The target was a DUF3224 domain-containing protein from Actinomycetes.

Target sequence: MTISKSATGSFTIDMTPAPTDLPGAARFDFTKQWSGELEGTGQGYMFSAGNPAAGRAGYVAQEVFEGRIDGRSGTLIFHQLGQMVSGSASQRYEIAPGSGTSELEGITGTLSVEVVDGQHRVTLSYAIG

Starting nanobody, numbered sequentially rather than by an antibody scheme: EVQLVESGGGLVKPGGSLRLSCAASGFTDVIPFMAWFRQAPGKEREFVSAIKNTGKTNYADSVKGRFTISRDNAKNSLYLQMNSLRAEDTAVYYCAALVSLDTGAPYFYWGQGTLVTVSS

Co-folded model of the target and the binder:
Amino acid sequence: MTISKSATGSFTIDMTPAPTDLPGAARFDFTKQWSGELEGTGQGYMFSAGNPAAGRAGYVAQEVFEGRIDGRSGTLIFHQLGQMVSGSASQRYEIAPGSGTSELEGITGTLSVEVVDGQHRVTLSYAIG
Amino acid sequence: EVQLVESGGGLVKPGGSLRLSCAASGFTDVIPFMAWFRQAPGKEREFVSAIKNTGKTNYADSVKGRFTISRDNAKNSLYLQMNSLRAEDTAVYYCAALVSLDTGAPYFYWGQGTLVTVSS
Repeated sequence: MTISKSATGSFTIDMTPAPTDLPGAARFDFTKQWSGELEGTGQGYMFSAGNPAAGRAGYVAQEVFEGRIDGRSGTLIFHQLGQMVSGSASQRYEIAPGSGTSELEGITGTLSVEVVDGQHRVTLSYAIG
Repeated sequence: EVQLVESGGGLVKPGGSLRLSCAASGFTDVIPFMAWFRQAPGKEREFVSAIKNTGKTNYADSVKGRFTISRDNAKNSLYLQMNSLRAEDTAVYYCAALVSLDTGAPYFYWGQGTLVTVSS
């Protein structure tokens, strides 16, 4: 077990609806620009279901990150799962195990996000090895 | 708490025009992404048009040149000007908005819909 490290950053996101033939689902494709101790670009897909105005909704997202984390260059994949039940929301946001390349090979970790003044601020807790 | 309410639907003859509105409430910030979708009887809900808080727009091919989306960022209001209406535009039109929670989780909210009927 290696000691966990921390990286902080922010991102901007651009989302566009995309077609899907899955009944009851909506698809969005997105790009991100990452800044800070996570620096680079992201591209991904999001699928959503339900209506949060009714207190019941969910989404999944997969994003390919390309860039640097604490100066280590490479790519990796982020996964997100969001669920809302009775208006109560929860979220899991993590690096897909085995997805890291180059200097990011072997990376694992979890992310937390806070939106402050319209900015997505991110803390990544990670380990390599 | 977050609510989207559509208005402006009705019966119109082919070639006519309608203007749809969507009032958004329960927001403290400018909504980054708003859109119109529609659902014809017996079909799945389909994308019509979207607009970002920056003013950038996107349209389904079937409505390009006939429909114009716009928004008022101060009110978080959304509009759809529909011209040269055709029978195939008959559908319930839904307002939708992307709203991120304070945890960054993005959710896509839907209104109740407004019916547009294009018929002789």

All structures and binding outcomes described here were computed, not measured.

The first variant carried S100G, in the binder's CDR3 loop, where the serine only grazed target H120. The mutation was predicted to impair binding severely. Glycine made no lasting contact, and although the backbone of binder G104 gained a hydrogen bond to target Q91, the backbone pairing of binder D102 with target V115 was lost. The added flexibility probably let the loop slip, so the serine may have mattered mainly for loop shape.

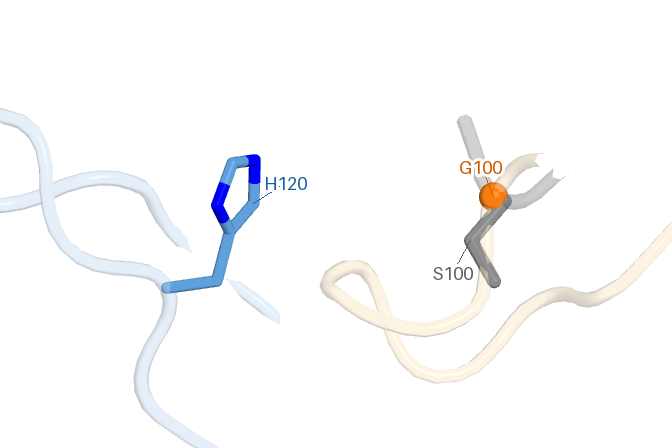
S100G beside target H120, with the old side chain in gray, the new residue in orange and target residues in blue. These views use one predicted model apiece and draw its polar contacts as dashes; the description keeps to bonds found in a majority of the models.

A105V enlarged a CDR3 alanine that rested against target Y59. This was predicted to impair binding, and the starting design remained the running best. Valine still met Y59 and also reached target Q91, but the extra contact brought no net benefit. Its branched side chain may have been too bulky for the space between loop and target.

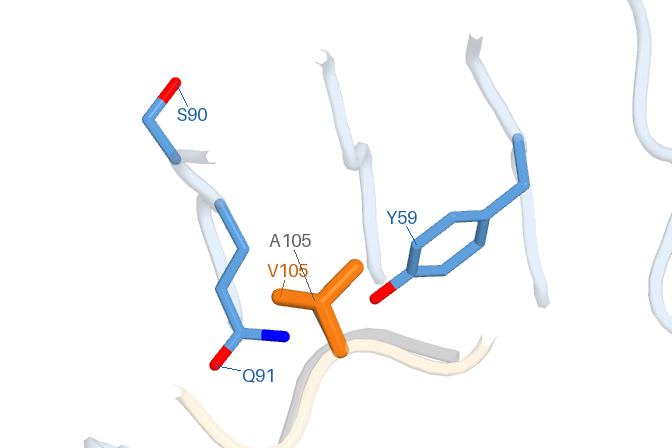
A105V with target Y59, S90 and Q91.

T103N+Y107L changed CDR3 in two places. Binder T103 lightly touched target Q91 and V113, while binder Y107 lay against target P52, A57, Y59 and M84 and hydrogen-bonded to the backbone of Q83. Predicted binding was essentially unchanged, and the pair was not kept. Asparagine skimmed target A89, S90, Q91 and V113; leucine retained P52, Y59 and M84 but lost A57 and the hydrogen bond. The separate effects of the two mutations could not be read from this variant.

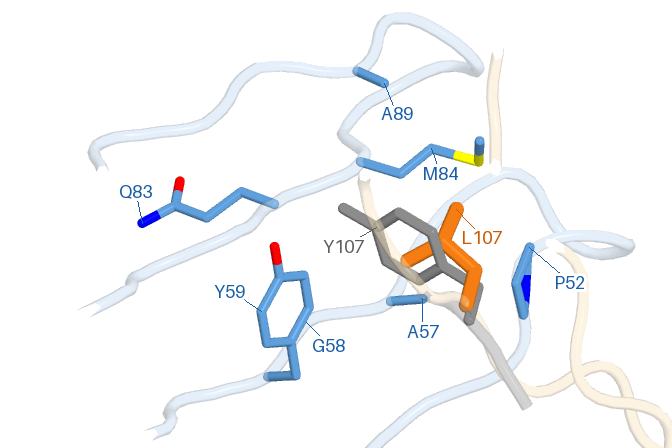
Y107L with target P52, A57, G58, Y59, Q83, M84 and A89.

Y107I replaced the same tyrosine, with its broad contact around target Y59 and M84, by isoleucine. The change was predicted to impair binding greatly. The binder could no longer be placed reliably on the target, so there were no new contacts to interpret. Isoleucine lacks a ring and, unlike leucine, branches next to the backbone, which may have made it a particularly awkward fit.

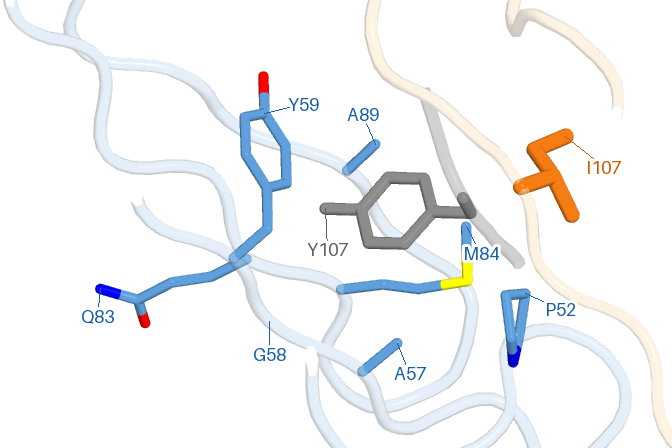
Y107I with target P52, A57, G58, Y59, Q83, M84 and A89.

In F108V, a CDR3 phenylalanine that leaned on target F28 became valine. This variant was predicted to improve binding and became the running best. Valine preserved the contact with F28, and binder T103 gained a hydrogen bond to target Q91. A smaller hydrophobic side chain plausibly covered the target's ring while leaving the rest of the loop more room to settle.

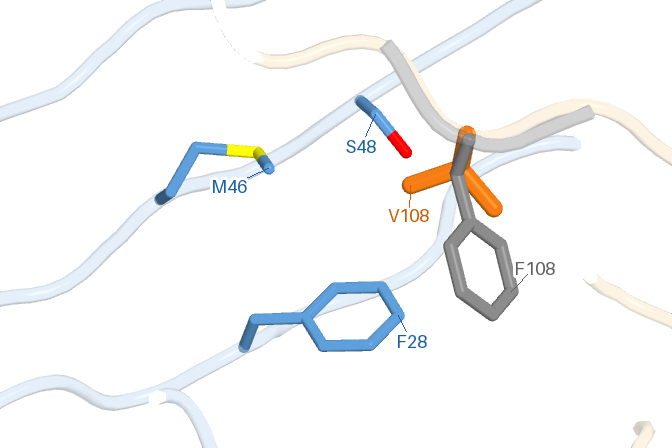
F108V with target F28, M46 and S48.

With F108V in place, D29S removed a negative charge from a CDR1 position that had no stable contact with the target. Binding was predicted to stay about the same, and the mutation was set aside. Serine also stayed clear of the target, which probably explained the indifference. A contact between binder F37 and target P17 disappeared at no evident cost.

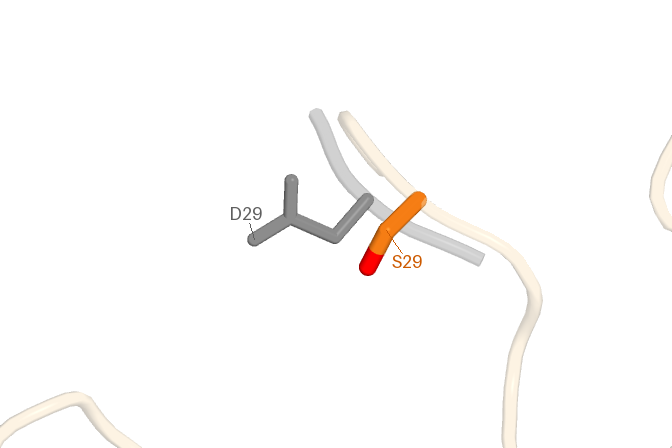
D29S, with no target residue near enough to be drawn.

Y107L was then made alone on the running best, where the tyrosine still touched target P52, A57, Y59 and M84 and bonded to the Q83 backbone. It was predicted to impair binding. Leucine again gave up A57 and the bond to Q83, and binder T103 lost its hydrogen bond to target Q91. A flat ring seemed to fill this site better than a branched aliphatic group. The earlier, neutral variant with leucine differed at both 103 and 108, so either position could have masked the cost.

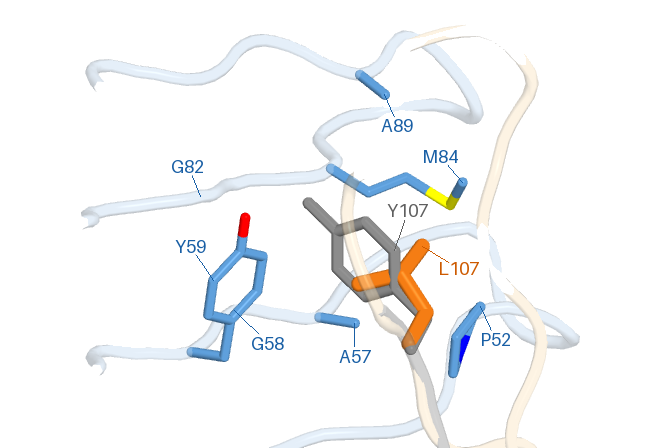
Y107L with target P52, A57, G58, Y59, G82, M84 and A89.

T103K put a long, positively charged side chain in place of the threonine that hydrogen-bonded to target Q91. The prediction was that it impaired binding. Lysine lost that bond and made only glancing contact with target Q91, V113 and E114, forming no salt bridge with the glutamate. A short polar residue appeared better matched to this spot.

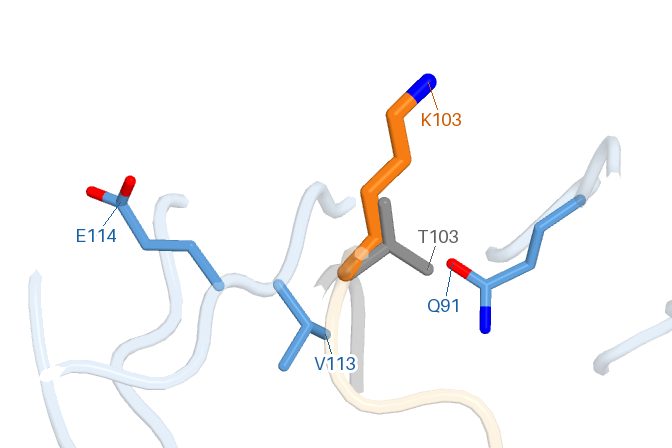
T103K with target Q91, V113 and E114.

G104Y+Y109D altered a CDR3 glycine that brushed target Q91, V113, V115 and H120, together with a tyrosine that covered target P52 and A53. The combination was predicted to impair binding severely, and no dependable model of the complex emerged. A large ring at 104 may have found no room, or a charge at 109 may have suited the nonpolar patch poorly. Neither mutation could be blamed individually.

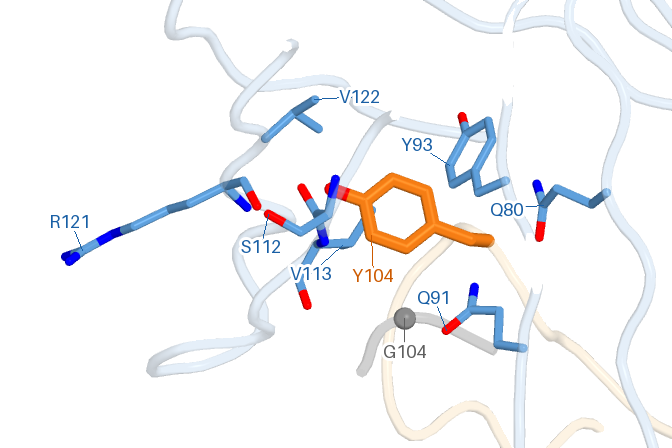
G104Y, laid onto the earlier design's pose, with target Q80, Q91, Y93, S112, V113, R121 and V122.

K52R+Y109N combined a change to the CDR2 lysine, which formed a salt bridge with target D14, and another replacement of the tyrosine on target P52 and A53. Together they were predicted to impair binding sharply. Arginine nevertheless kept the salt bridge and added hydrogen bonds to target T16 and the M15 backbone, and binder Y107 picked up target G58. Asparagine held P52 but lost A53. Loss of the ring at 109, shared with the preceding variant, was a plausible cause, although neither variant isolated it.

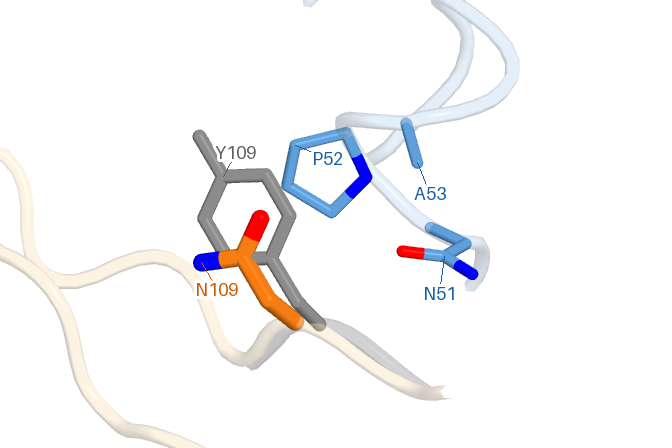
Y109N with target N51, P52 and A53.

L98T exchanged a CDR3 leucine lying against target M15 for a smaller, more polar residue. This was predicted to impair binding. Threonine still reached M15, but the hydrogen bond from binder T103 to target Q91 was lost. The nonpolar methionine was probably better covered by leucine than by a short side chain bearing a hydroxyl group.

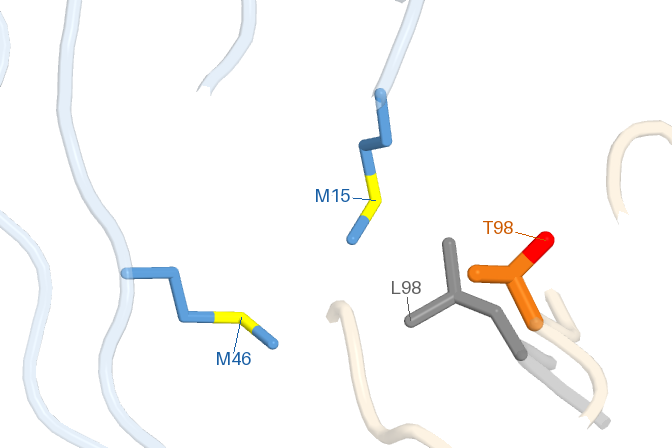
L98T with target M15 and M46.

V108A further shortened the binder residue that contacted target F28. The variant was predicted to impair binding, so valine stayed. Alanine still touched F28, and new contacts appeared from binder F33, F37 and A50 to target M15, F28 and P17, respectively. These gains did not explain the result. With valine favored over both phenylalanine and alanine, the position seemed to call for an intermediate hydrophobic volume.

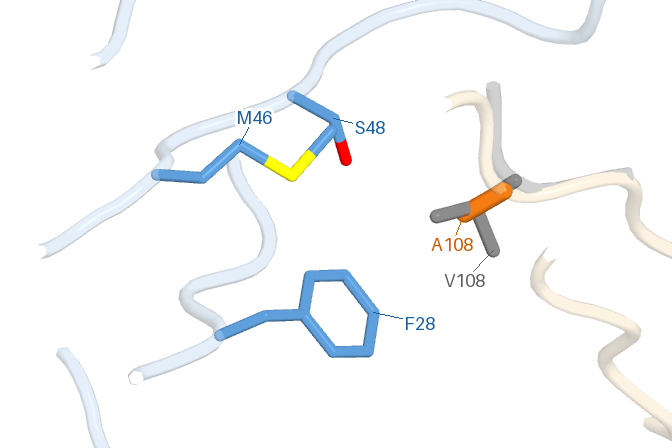
V108A with target F28, M46 and S48.

In CDR1, F33L replaced a phenylalanine that sat against target P17 and F28. Leucine was predicted to improve binding, and it joined F108V in the running best. It kept both contacts, while binder A50 met target P17, binder K52 hydrogen-bonded to target T16, and binder L98 reached target F28. As at 108, trimming a bulky ring near F28 apparently allowed neighboring residues to engage more closely.

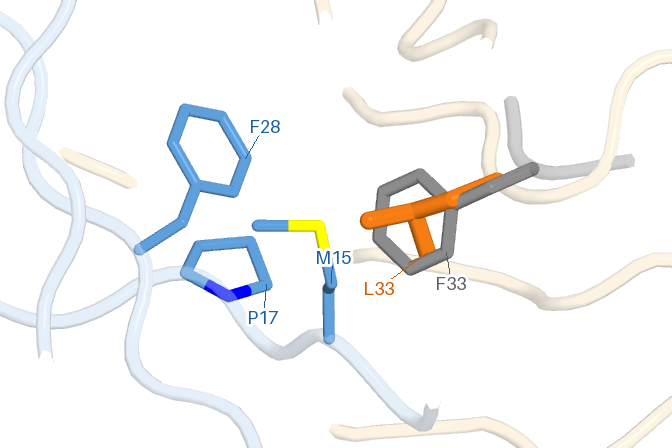
F33L with target M15, P17 and F28.

P32L+T103D changed a CDR1 proline with no persistent target contact and the CDR3 threonine, which in this design only grazed target Q91 and V113. The pair was predicted to improve binding, and both mutations entered the running best. Leucine made a new hydrophobic contact with target I13, whereas aspartate remained loosely beside Q91 and V113. The I13 contact offered the most visible explanation, but neither mutation was tested alone.

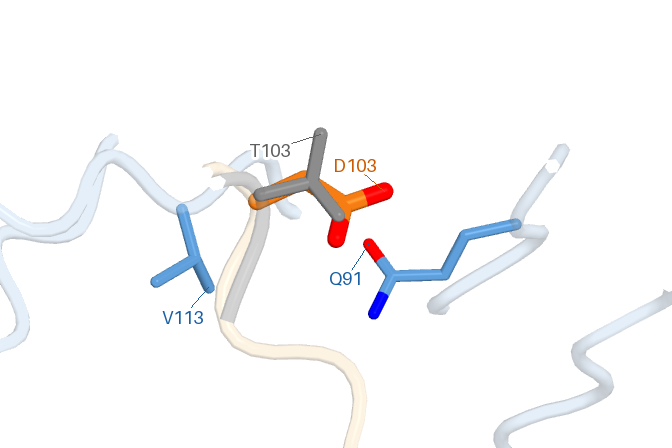
T103D with target Q91 and V113.

A105V was tried on this new background, where the alanine still rested on target Y59. Here it was predicted to impair binding greatly. Valine kept Y59, and the backbone of binder G104 gained a hydrogen bond to target H120, but binder P106 came away from target M46 and Y59, and binder Y107 from target G58. The extra bulk probably displaced the adjoining stretch of loop, consistent with a preference for alanine in both backgrounds.

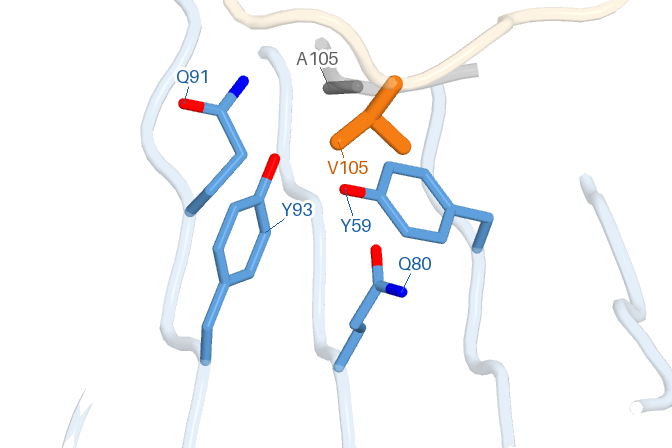
A105V with target Y59, Q80, Q91 and Y93.

D103F placed an aromatic ring where the binder's aspartate lightly touched target Q91 and V113. The mutation was predicted to impair binding and was not kept. The new residue hydrogen-bonded to Q91 through its backbone, but the ring found no firm contact. Like lysine before it, phenylalanine suggested that a large side chain had little to gain here, and its nonpolar surface may have been left exposed to water.

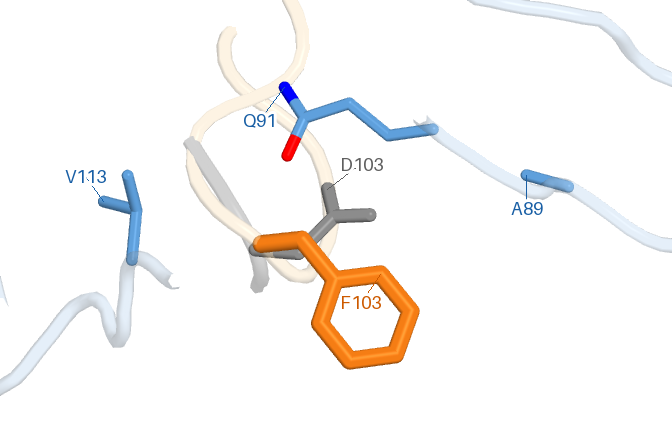
D103F with target A89, Q91 and V113.

Y107H substituted a smaller ring for the tyrosine that spanned target P52, A57, G58, Y59 and M84 and bonded to the Q83 backbone. Little change in binding was predicted, and tyrosine was retained. Histidine kept P52, A57, G58 and Y59 while losing M84 and the hydrogen bond. Set beside the leucine and isoleucine variants, this suggested that a flat aromatic shape mattered more than the bond to Q83.

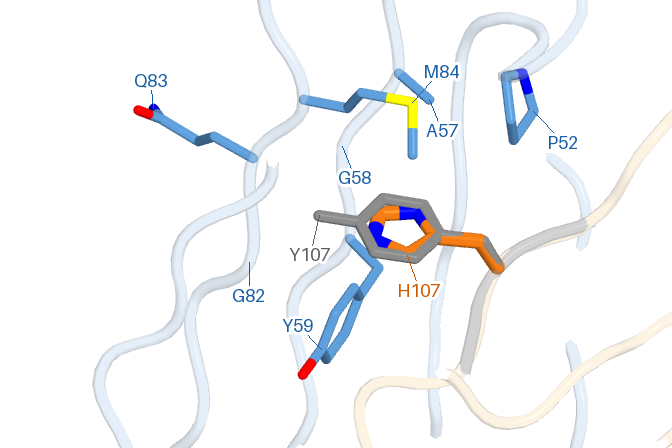
Y107H with target P52, A57, G58, Y59, G82, Q83 and M84.

L32W enlarged the CDR1 leucine that contacted target I13. It was predicted to leave binding much as it was, and the running best stood. Tryptophan touched target I13, M15 and H120, but binder P106 lost its own contact with M15. The larger ring may simply have traded one interaction for another.

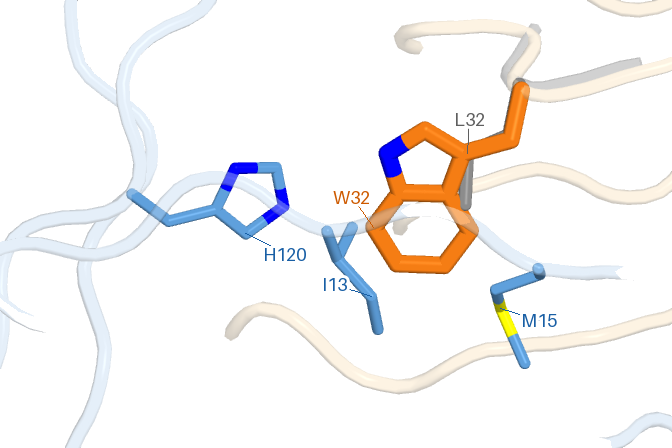
L32W with target I13, M15 and H120.

The best design overall carried P32L+F33L+T103D+F108V. Together these mutations were predicted to improve binding greatly over the starting nanobody, and the interface was modelled with confidence.

Final sequence: EVQLVESGGGLVKPGGSLRLSCAASGFTDVILLMAWFRQAPGKEREFVSAIKNTGKTNYADSVKGRFTISRDNAKNSLYLQMNSLRAEDTAVYYCAALVSLDDGAPYVYWGQGTLVTVSS

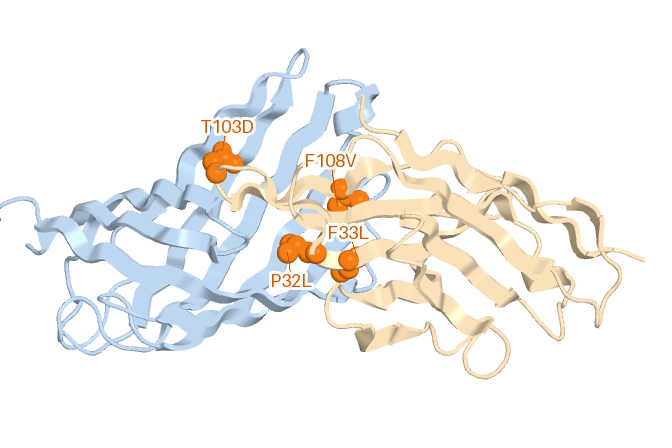
The whole final complex, with the target in pale blue, the binder in pale orange and the side chains that differ from the start as orange spheres.

The predictions favored a binder whose CDR3 carried most of the interface. Around target Y59, this meant a small alanine at binder position 105, followed by P106 and an aromatic ring at 107, where tyrosine and histidine served about equally. Binder Y109 covered target P52 and A53, while binder S100 and D102 held another part of the loop through hydrogen bonds to target H120 and the V115 backbone. On the nonpolar surface formed by target I13, M15 and F28, medium-sized aliphatic residues were favored: leucine at binder positions 33 and 98 and valine at 108, with leucine sufficient at 32. Binder K52 supplied a salt bridge to target D14 and a hydrogen bond to T16. Binder E44, F47, A50 and W110 completed the interface but were never varied.

The predictions argued against glycine at 100, valine at 105 and branched aliphatic residues at 107. They also disfavored phenylalanine at 33 or 108, and shrinking as far as alanine at 108 or threonine at 98. Position 103 suited a short polar or acidic residue better than lysine or phenylalanine. Replacing Y109 with a small polar residue or enlarging G104 looked risky, although that evidence came only from paired mutations. Additional contacts alone were a poor guide to predicted binding, and the favored side chains appeared to be those that fitted their own sites while leaving their neighbors well seated.